An arginine on a helix, with three glutamates in the turns before it, marks our site on the target, a VapC family toxin from a type II toxin-antitoxin system of Thermoprotei.

The target sequence: MRRSSRMKVFVDANLLIYLNVPMPEEQARLVESFWGDLLREYDLFTNLLVLEEVVYVSRRKYGVQREETLEFIDRAILPHVELLPMGAELYPLFKL

The starting antibody Fv: VH: EVQLVESGGGLVQPGGSLRLSCAASGFTISRKVLSWVRQAPGKGLEWVSLIILEPLIVYADSVKGRFIISRDNSKNTLYLQMNSLRAEDTAVYYCARDGYGLPMYVWGQGTTVTVSS VL: DIQLTQSPSFLSASVGDRVTITCRASQGISNYFAWYQQKPGKAPKLLIYGASSLQSGVPSRFSGSGSGTEFKLTISSLQPEDFATYYCQQRDKNNIYTFGQGTRLEIK

In silico complex, binder last:
């Protein structure tokens, strides 16, 4: 089947935090399954503000250190999620 | 002390299956980057597979569709289910862990898989 | 697919020699590049990461250099314990690892 143009989804901090931090096993499986669905169906985007929130909340609320979260972002998120620049010209992309 | 110990190697016929285990101690394997690497007799190192999360699994082309990497966080153990084994899968299989910015800085001792009729 | 080709595949050298092993990539790669040492019957040991950073506990006679398509491991004054097989390795942004074919370093 030829791949058609995929819908675009902006990934916010909550989902990425739940992928990054320890969670009860059943909840972790649901979050990982949902992430797998998103990877298969959509072109995913995020920005540095979201990633900074992931780092901050993961440490403050869940005890996951900055270095660990940065490694997770580099290895698990950025291969699959496009990072949008932070210029004013990007405001129309936030409307997507 | 951070340690990885492989087990489950053995002699198996072509077309057979085998499950390797890699028991971790000194750290929890949840959300860690873990790999299987193999080395055929007298040959170089070949990366086989890597896991970060369940949907974030990567395989080498030579094993894709035949091998399944997984982990059981409650047992702190990484697995490699090897199916449809071929003679070229004969190797010592190592598990390895990445650190923060460090590729494969901890290795197990290896377990030997021999695929022979 | 990225391929790493080491040269030489085999090297004979004397204690005290300066030794250089070259690893060439089939296309430009980032600094997710490492060198490993392996002795017979043992697991590999990380020597250099980030192309040029020395792993903790590795003697300072080991050094790494290079970028893009060509990387080098240098041993400035070869010691008896350095006779081993050396592997280069790269990782791409999609978490795929590739090893070079290895360089066997033997005593002359």
């Amino acid at each position: 089947m030829r791949r058609s143009s995929r819908m675009k989804v902006f990934v916010d901090a909550n989902l990425l935090i739940y992928l990054n931090v320890p969670m009860p096993e059943e909840q972790a499986r649901l979050v990982e399954s949902f992430w797998g669905d998103l990877l298969r169906e959509y072109d995913l985007f995020t920005n540095l503000l979201v990633l900074e929130e992931v780092v901050y909340v993961s440490r403050r609320k869940y005890g996951v250190q900055r270095e660990e979260t940065l490694e997770f972002i580099d290895r698990a998120i950025l291969p699959h999620v496009e990072l949008l620049p932070m210029g004013a010209e990007l405001y129309p992309l936030f409307k997507l | 002390e951070v340690q990885l110990v492989e087990s489950g190697g053995g002699l198996v016929q072509p077309g057979g299956s085998l499950r390797l285990s890699c028991a971790a101690s000194g750290f929890t394997i949840s959300r860690k980057v873990l790999s299987w690497v193999r080395q055929a007799p007298g040959k170089g190192l070949e990366w086989v597979s890597l896991i970060i999360l369940e949907p974030l699994i990567v395989y080498a082309d030579s094993v894709k569709g035949r091998f399944i990497i997984s982990r059981d966080n409650s047992k702190n153990t990484l697995y490699l289910q090897m199916n449809s084994l071929r003679a070229e899968d004969t190797a010592v299989y190592y598990c390895a862990r990445d650190g923060y910015g460090l590729p494969m800085y901890v290795w197990g001792q290896g377990t030997t898989v021999t695929v022979s009729s | 697919d990225i391929q790493l080709t080491q040269s030489p595949s085999f090297l004979s050298a004397s204690v005290g020699d300066r030794v250089t092993i070259t690893c060439r990539a089939s296309q430009g790669i980032s600094n997710y590049f490492a060198w490993y040492q392996q002795k017979p019957g043992k697991a590999p040991k990380l020597l250099i990461y980030g192309a040029s950073s020395l792993q903790s506990g590795v003697p300072s006679r080991f050094s790494g250099s290079g970028s893009g398509t060509e990387f080098k491991l240098t041993i400035s004054s070869l010691q008896p314990e350095d006779f081993a097989t050396y592997y280069c390795q790269q990782r791409d942004k999609n978490n795929i690892y590739t090893f070079g074919q290895g360089t066997r370093l033997e005593i002359k």

Every structure and outcome you will meet is a computed prediction, untested in the laboratory. Numbering runs sequentially along each chain rather than by an antibody scheme. Binder residues carry VH or VL, and unlabelled ones, like our arginine, Arg75, belong to the target.

## Round 1: VH R31W

Binding after VH R31W is predicted to fall sharply. In CDR-H1, VH Arg31 hydrogen-bonds to the backbone of Leu19, Asn20 and Val21 and forms a salt bridge with Glu32. With tryptophan, the complex cannot be placed reliably. A rigid, neutral ring probably cannot replace arginine's reach and multiple hydrogen-bond donors.

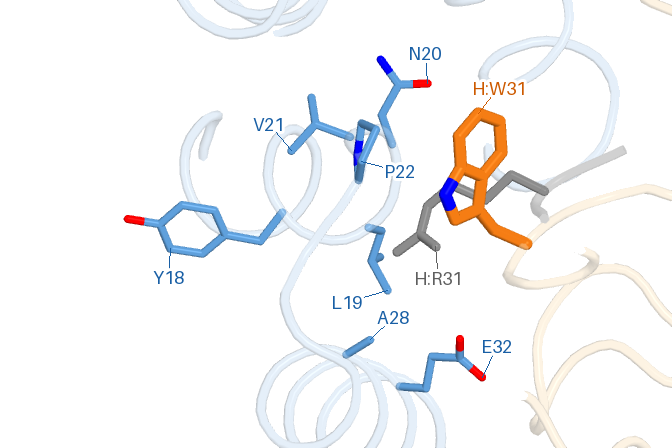
VH R31W near Leu19, Asn20, Val21 and Glu32, with the old side chain gray, the new one orange and target residues blue. Each close-up shows one of several predicted models, with close polar atoms joined by dashes; the text follows the consensus of the predictions, so the two can differ.

## Round 2: VL N95H

Compared with the running best, still our starting design, VL N95H shows a large predicted loss of affinity. VL Asn95, in CDR-L3, hydrogen-bonds to Arg75, including its backbone. Histidine yields no dependable binding geometry, perhaps because its ring cannot reproduce the small amide's fit.

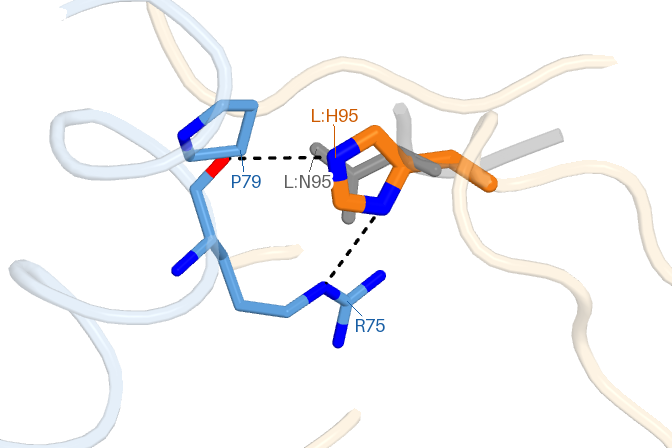
VL N95H beside Arg75 and Pro79.

## Round 3: VH E54D and VH V58Y

With VH E54D and VH V58Y together, predicted binding improves, and both carry forward. In CDR-H2, VH Asp54 keeps glutamate's backbone hydrogen bond to Glu32, though its charge now lies near that acid. VH Tyr58 hydrogen-bonds to His80, where valine made no lasting contact. That added reach is a plausible explanation, but we cannot separate the two substitutions.

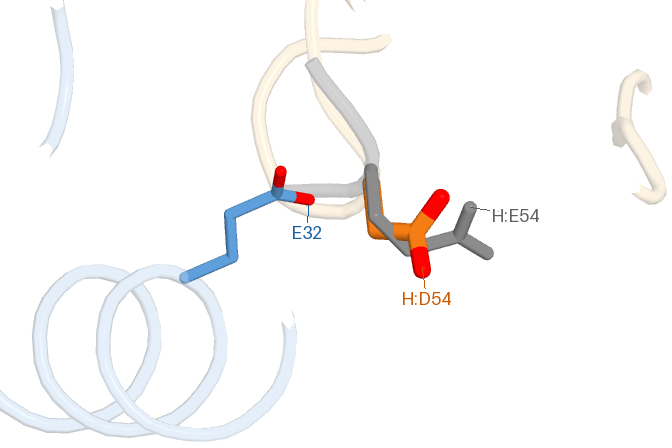
VH E54D beside Glu32.

## Round 4: VH D98Y

Once VH D98Y is made, the modelled interaction weakens. VH Asp98, in CDR-H3, forms a salt bridge with Arg75, which tyrosine only grazes. VL Asn95 also loses a hydrogen bond to Arg75. New links from VL Arg91 to Glu71 and VL Tyr97 to Arg75 apparently cannot make up for the missing countercharge.

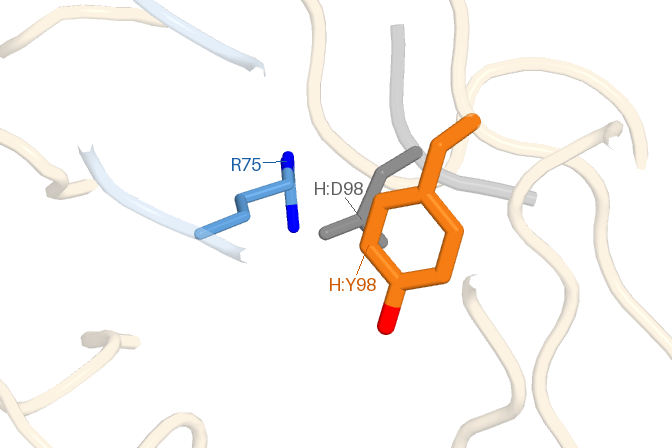
VH D98Y beside Arg75.

## Round 5: VH L50R

Next comes VH L50R, which is predicted to impair binding severely. VH Leu50, in CDR-H2, only brushes Arg75, and the arginine variant has no trustworthy placement. A longer, positive side chain may crowd and repel Arg75.

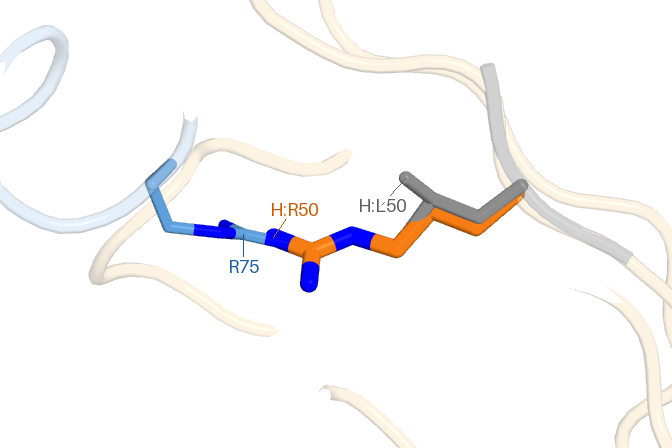
VH L50R near Arg75, with the variant laid onto the earlier design's pose.

## Round 6: VH Y100L

There is reason to expect that VH Y100L makes binding stronger, so it joins the running best. In CDR-H3, VH Tyr100 rests against Glu68 and Glu71, and leucine extends that contact to Glu67. Glutamates have nonpolar stems beneath their charged tips, and a branched hydrocarbon may fit these better than a flat ring.

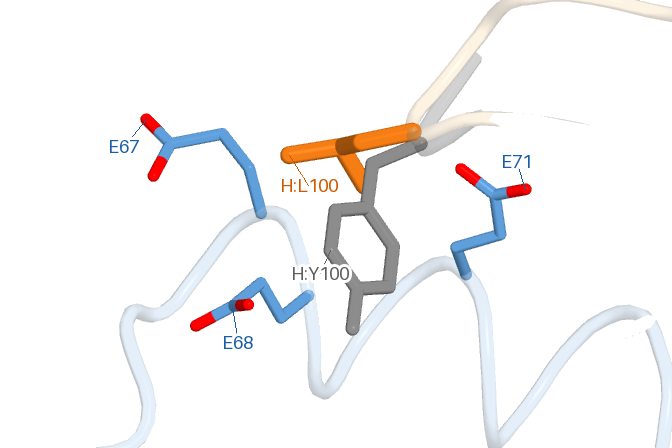
VH Y100L beside Glu67, Glu68 and Glu71.

## Round 7: VH I52D

Binding after VH I52D is computed to drop steeply. VH Ile52, in CDR-H2, lies against Arg75 and Ala76, while the aspartate variant settles into no convincing arrangement. Although Arg75 is positive, this spot seems to need a well-fitted nonpolar shape, and burying a carboxylate is costly.

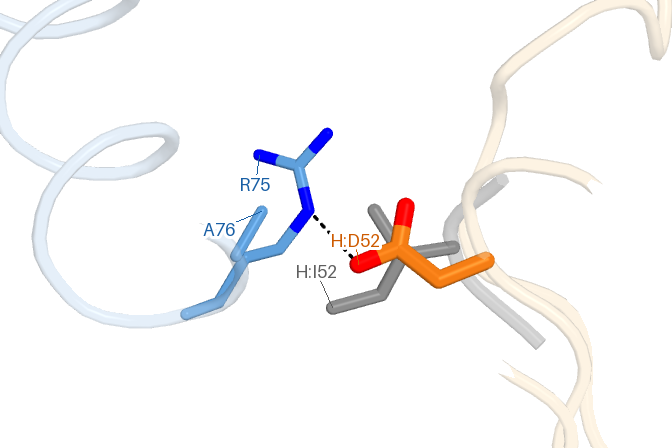
VH I52D beside Arg75 and Ala76.

## Round 8: VH D54Y and VH Y58V

Against the running best, the binder carrying VH D54Y and VH Y58V shows a large predicted loss of affinity. VH Tyr54 leans on Glu32, shedding the like charge but also the backbone hydrogen bond, and VH Val58 gives up the bond to His80. In CDR-H3, VH Gly101 loses its backbone bond to Glu71. Either substitution, or both, could be responsible.

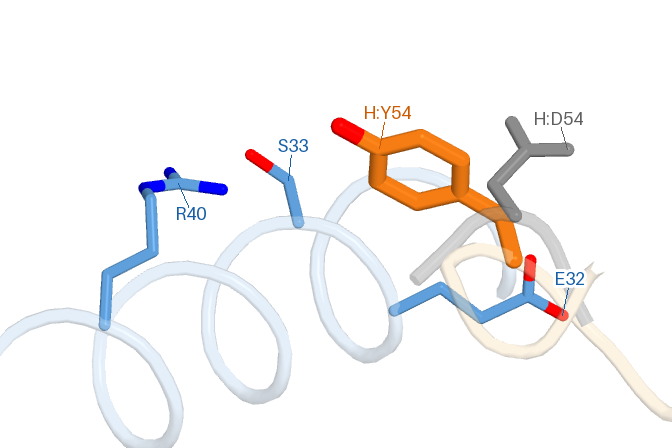
VH D54Y near Glu32, Ser33 and Arg40.

## Round 9: VH L53K

With VH L53K, predicted binding suffers badly. VH Leu53, in CDR-H2, sits against Glu32. Lysine keeps that contact and adds a salt bridge to it, plus a hydrogen bond to the Leu19 backbone. But the backbone bonds from VH Asp54 to Glu32 and VH Gly101 to Glu71 disappear. The new charge pair may come at the expense of how the loops sit.

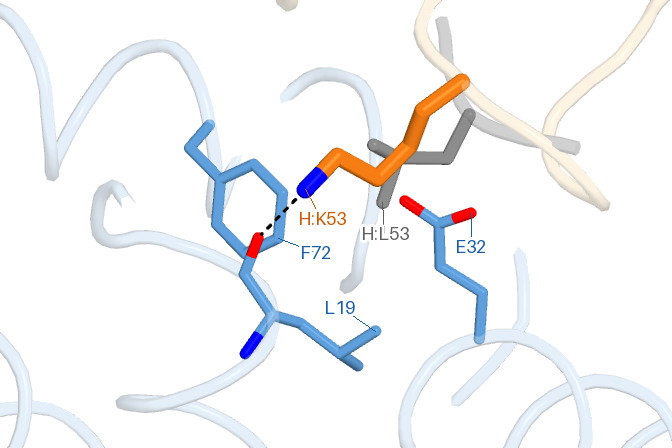
VH L53K among Leu19, Glu32 and Phe72.

## Round 10: VH L56M and VL R91K

Once VH L56M and VL R91K are made, the modelled interaction is greatly undermined. In CDR-H2, VH Met56 retains leucine's contact with Ala76 but trades His80 for Trp35. In CDR-L3, VL Lys91, like arginine, holds a positive charge against Arg75. VH Leu100 slips off Glu71. These modest shifts neither explain the size of the loss nor single out one substitution.

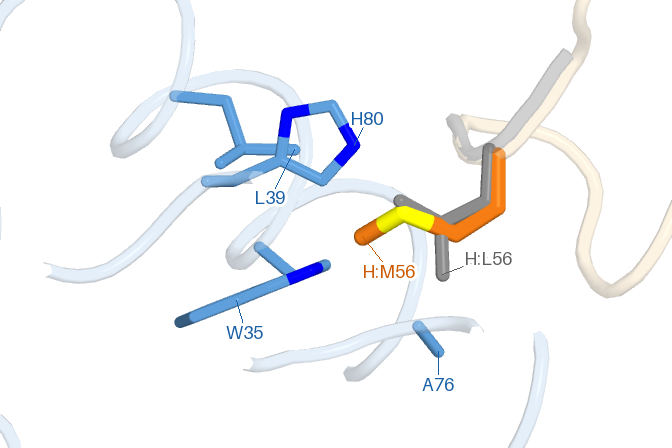
VH L56M among Trp35, Leu39, Ala76 and His80.

## Round 11: VL N95V

Now consider VL N95V, which is predicted to impair binding heavily. Valine touches Pro79 and manages a backbone hydrogen bond with Arg75, but its side chain cannot hydrogen-bond as asparagine's can. Taken with histidine, this suggests that the position needs both small size and polarity.

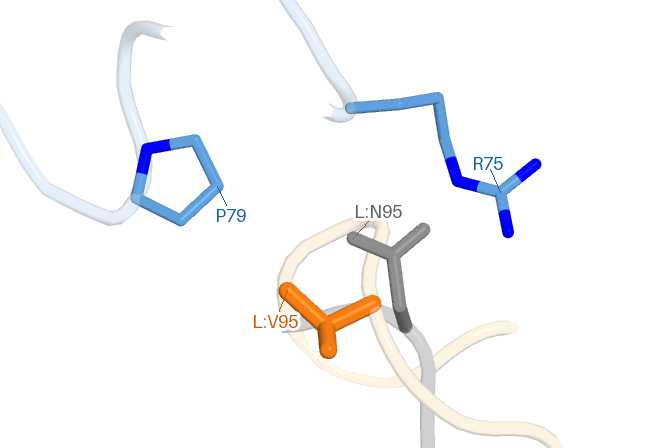
VL N95V beside Arg75 and Pro79.

## Round 12: VL Y97F

We can expect VL Y97F to make binding much weaker. This removes just a hydroxyl in CDR-L3, and both rings make only glancing contact with Arg75. Across the interface, VH Leu100 loses its hold on Glu71. The hydroxyl might support the loop arrangement, but the contacts give no clear explanation.

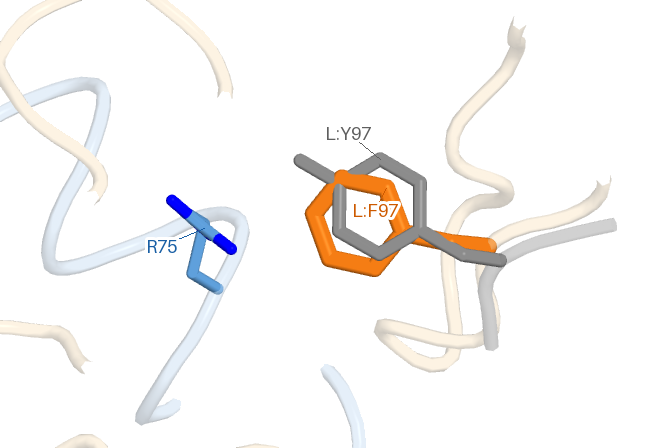
VL Y97F near Arg75.

## Round 13: VH L100Y and VL R91K

Binding after VH L100Y and VL R91K is predicted to decline. Where leucine spans Glu67, Glu68 and Glu71, the restored tyrosine touches only Glu68. VL Lys91 stays against Arg75, and VL Tyr32 gains hydrogen bonds to Glu71 and Arg75. The result agrees with round 6, though the lysine may contribute.

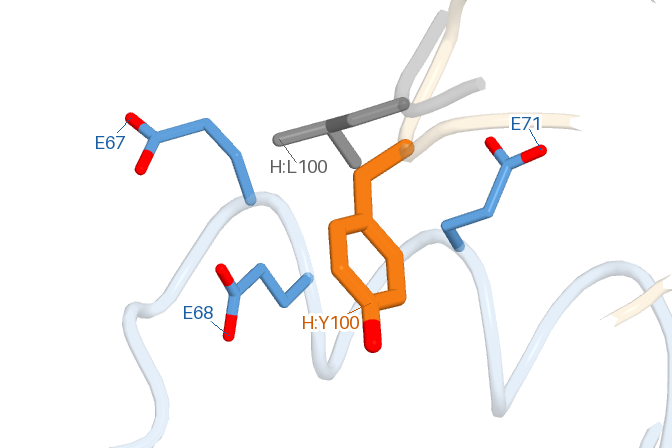
VH L100Y beside Glu67, Glu68 and Glu71.

## Round 14: VH I52M and VL Y97L

Relative to the running best, VH I52M with VL Y97L shows a steep predicted loss of affinity. The pair replaces the branched isoleucine against Arg75 and Ala76 and the tyrosine at the edge of Arg75, and no reliable complex emerges. Both positions have been sensitive before, so either substitution might suffice.

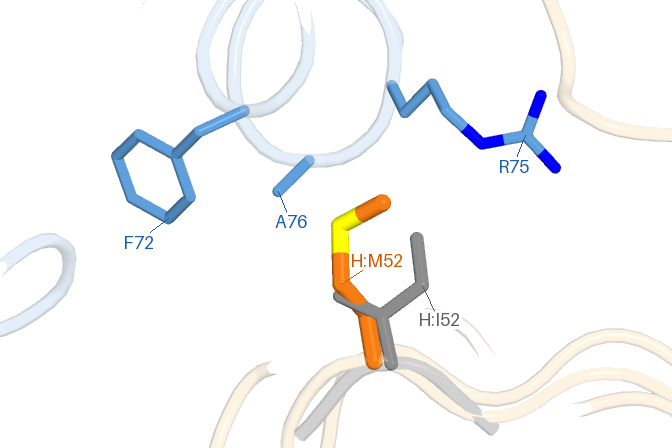
VH I52M near Phe72, Arg75 and Ala76.

## Round 15: VH S30P

With VH S30P, predicted binding improves, and the proline carries forward. Neither serine nor proline keeps contact with the target. Yet neighbouring VH Arg31 gains packing against Asn20 and Phe72, and VH Val33 against Arg75, while VH Pro55 leaves Gly36. Proline restricts the backbone, so it may hold CDR-H1 in a more suitable shape.

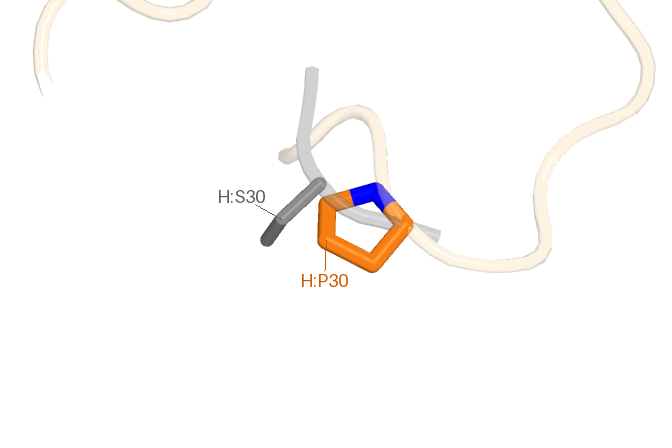
VH S30P, with no target residue close enough to be drawn.

## Round 16: VH V33Y and VH L53K

Once VH V33Y and VH L53K are made, the modelled interaction weakens. In CDR-H1, VH Tyr33 keeps valine's contact with Arg75, reaches Glu71 and hydrogen-bonds to the Phe72 backbone. VH Lys53 again pairs with Glu32, and VH Asp54 again loses its backbone bond. VH Arg31 leaves Asn20 and Phe72 and gains a salt bridge with Glu68. Lysine is a suspect after round 9, but tyrosine's own effect remains unknown.

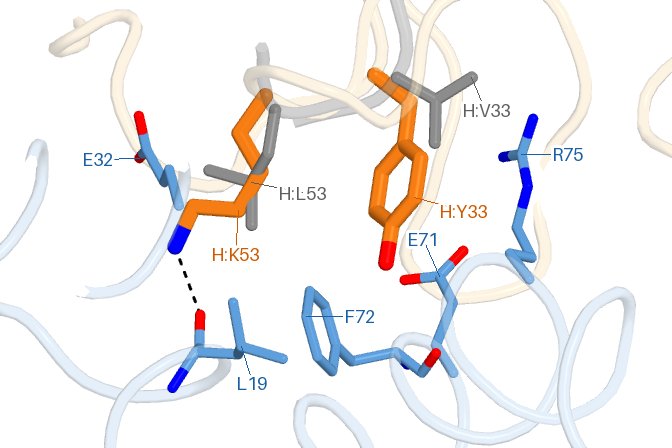
VH L53K and VH V33Y among Leu19, Glu32, Glu71, Phe72 and Arg75.

## Round 17: VH R31M

We turn to VH R31M, which is predicted to impair binding severely. VH Arg31 now hydrogen-bonds to the backbone of Asn20 and Val21 and packs against them, Pro22 and Phe72. Methionine sustains none of this, and VH Ile52 and VH Leu53 lose contact with Ala76 and Phe72, respectively. As with tryptophan, arginine's charged, hydrogen-bonding tip seems to be what is missing.

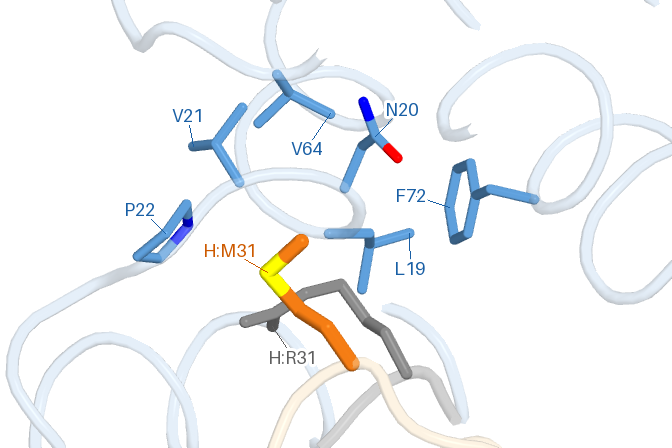
VH R31M near Asn20, Val21, Pro22 and Phe72.

## What the target wants

The overall best comes from round 15. It carries VH S30P, E54D, V58Y and Y100L, and is predicted to bind far better than the start, with a confidently modelled interface.

Its sequence: VH: EVQLVESGGGLVQPGGSLRLSCAASGFTIPRKVLSWVRQAPGKGLEWVSLIILDPLIYYADSVKGRFIISRDNSKNTLYLQMNSLRAEDTAVYYCARDGLGLPMYVWGQGTTVTVSS VL: DIQLTQSPSFLSASVGDRVTITCRASQGISNYFAWYQQKPGKAPKLLIYGASSLQSGVPSRFSGSGSGTEFKLTISSLQPEDFATYYCQQRDKNNIYTFGQGTRLEIK

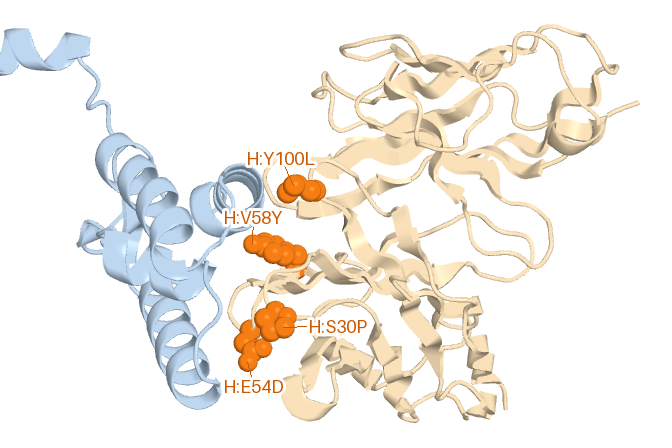
The final complex, with the target pale blue, the binder pale orange and side chains that differ from the start as orange spheres.

The predictions favor surrounding Arg75 with complementary partners: an acid at VH 98, a small amide at VL 95 and a branched nonpolar side chain at VH 52. They favor arginine at VH 31 to grip the backbone around Asn20 and Val21, with proline just before it. Leucine suits VH 53, against Leu19, Glu32 and Phe72, and VH 100, against the helix's glutamates. VH Asp54 and VH Tyr58, bonding to Glu32 and His80, are favored as a pair.

They argue against adding charge at VH 50, 52 or 53, even where an opposite charge lies nearby, and against removing the hydroxyl of VL Tyr97. Above all, they favor keeping the polar anchors at VH 31, VH 98 and VL 95, with close nonpolar packing between them.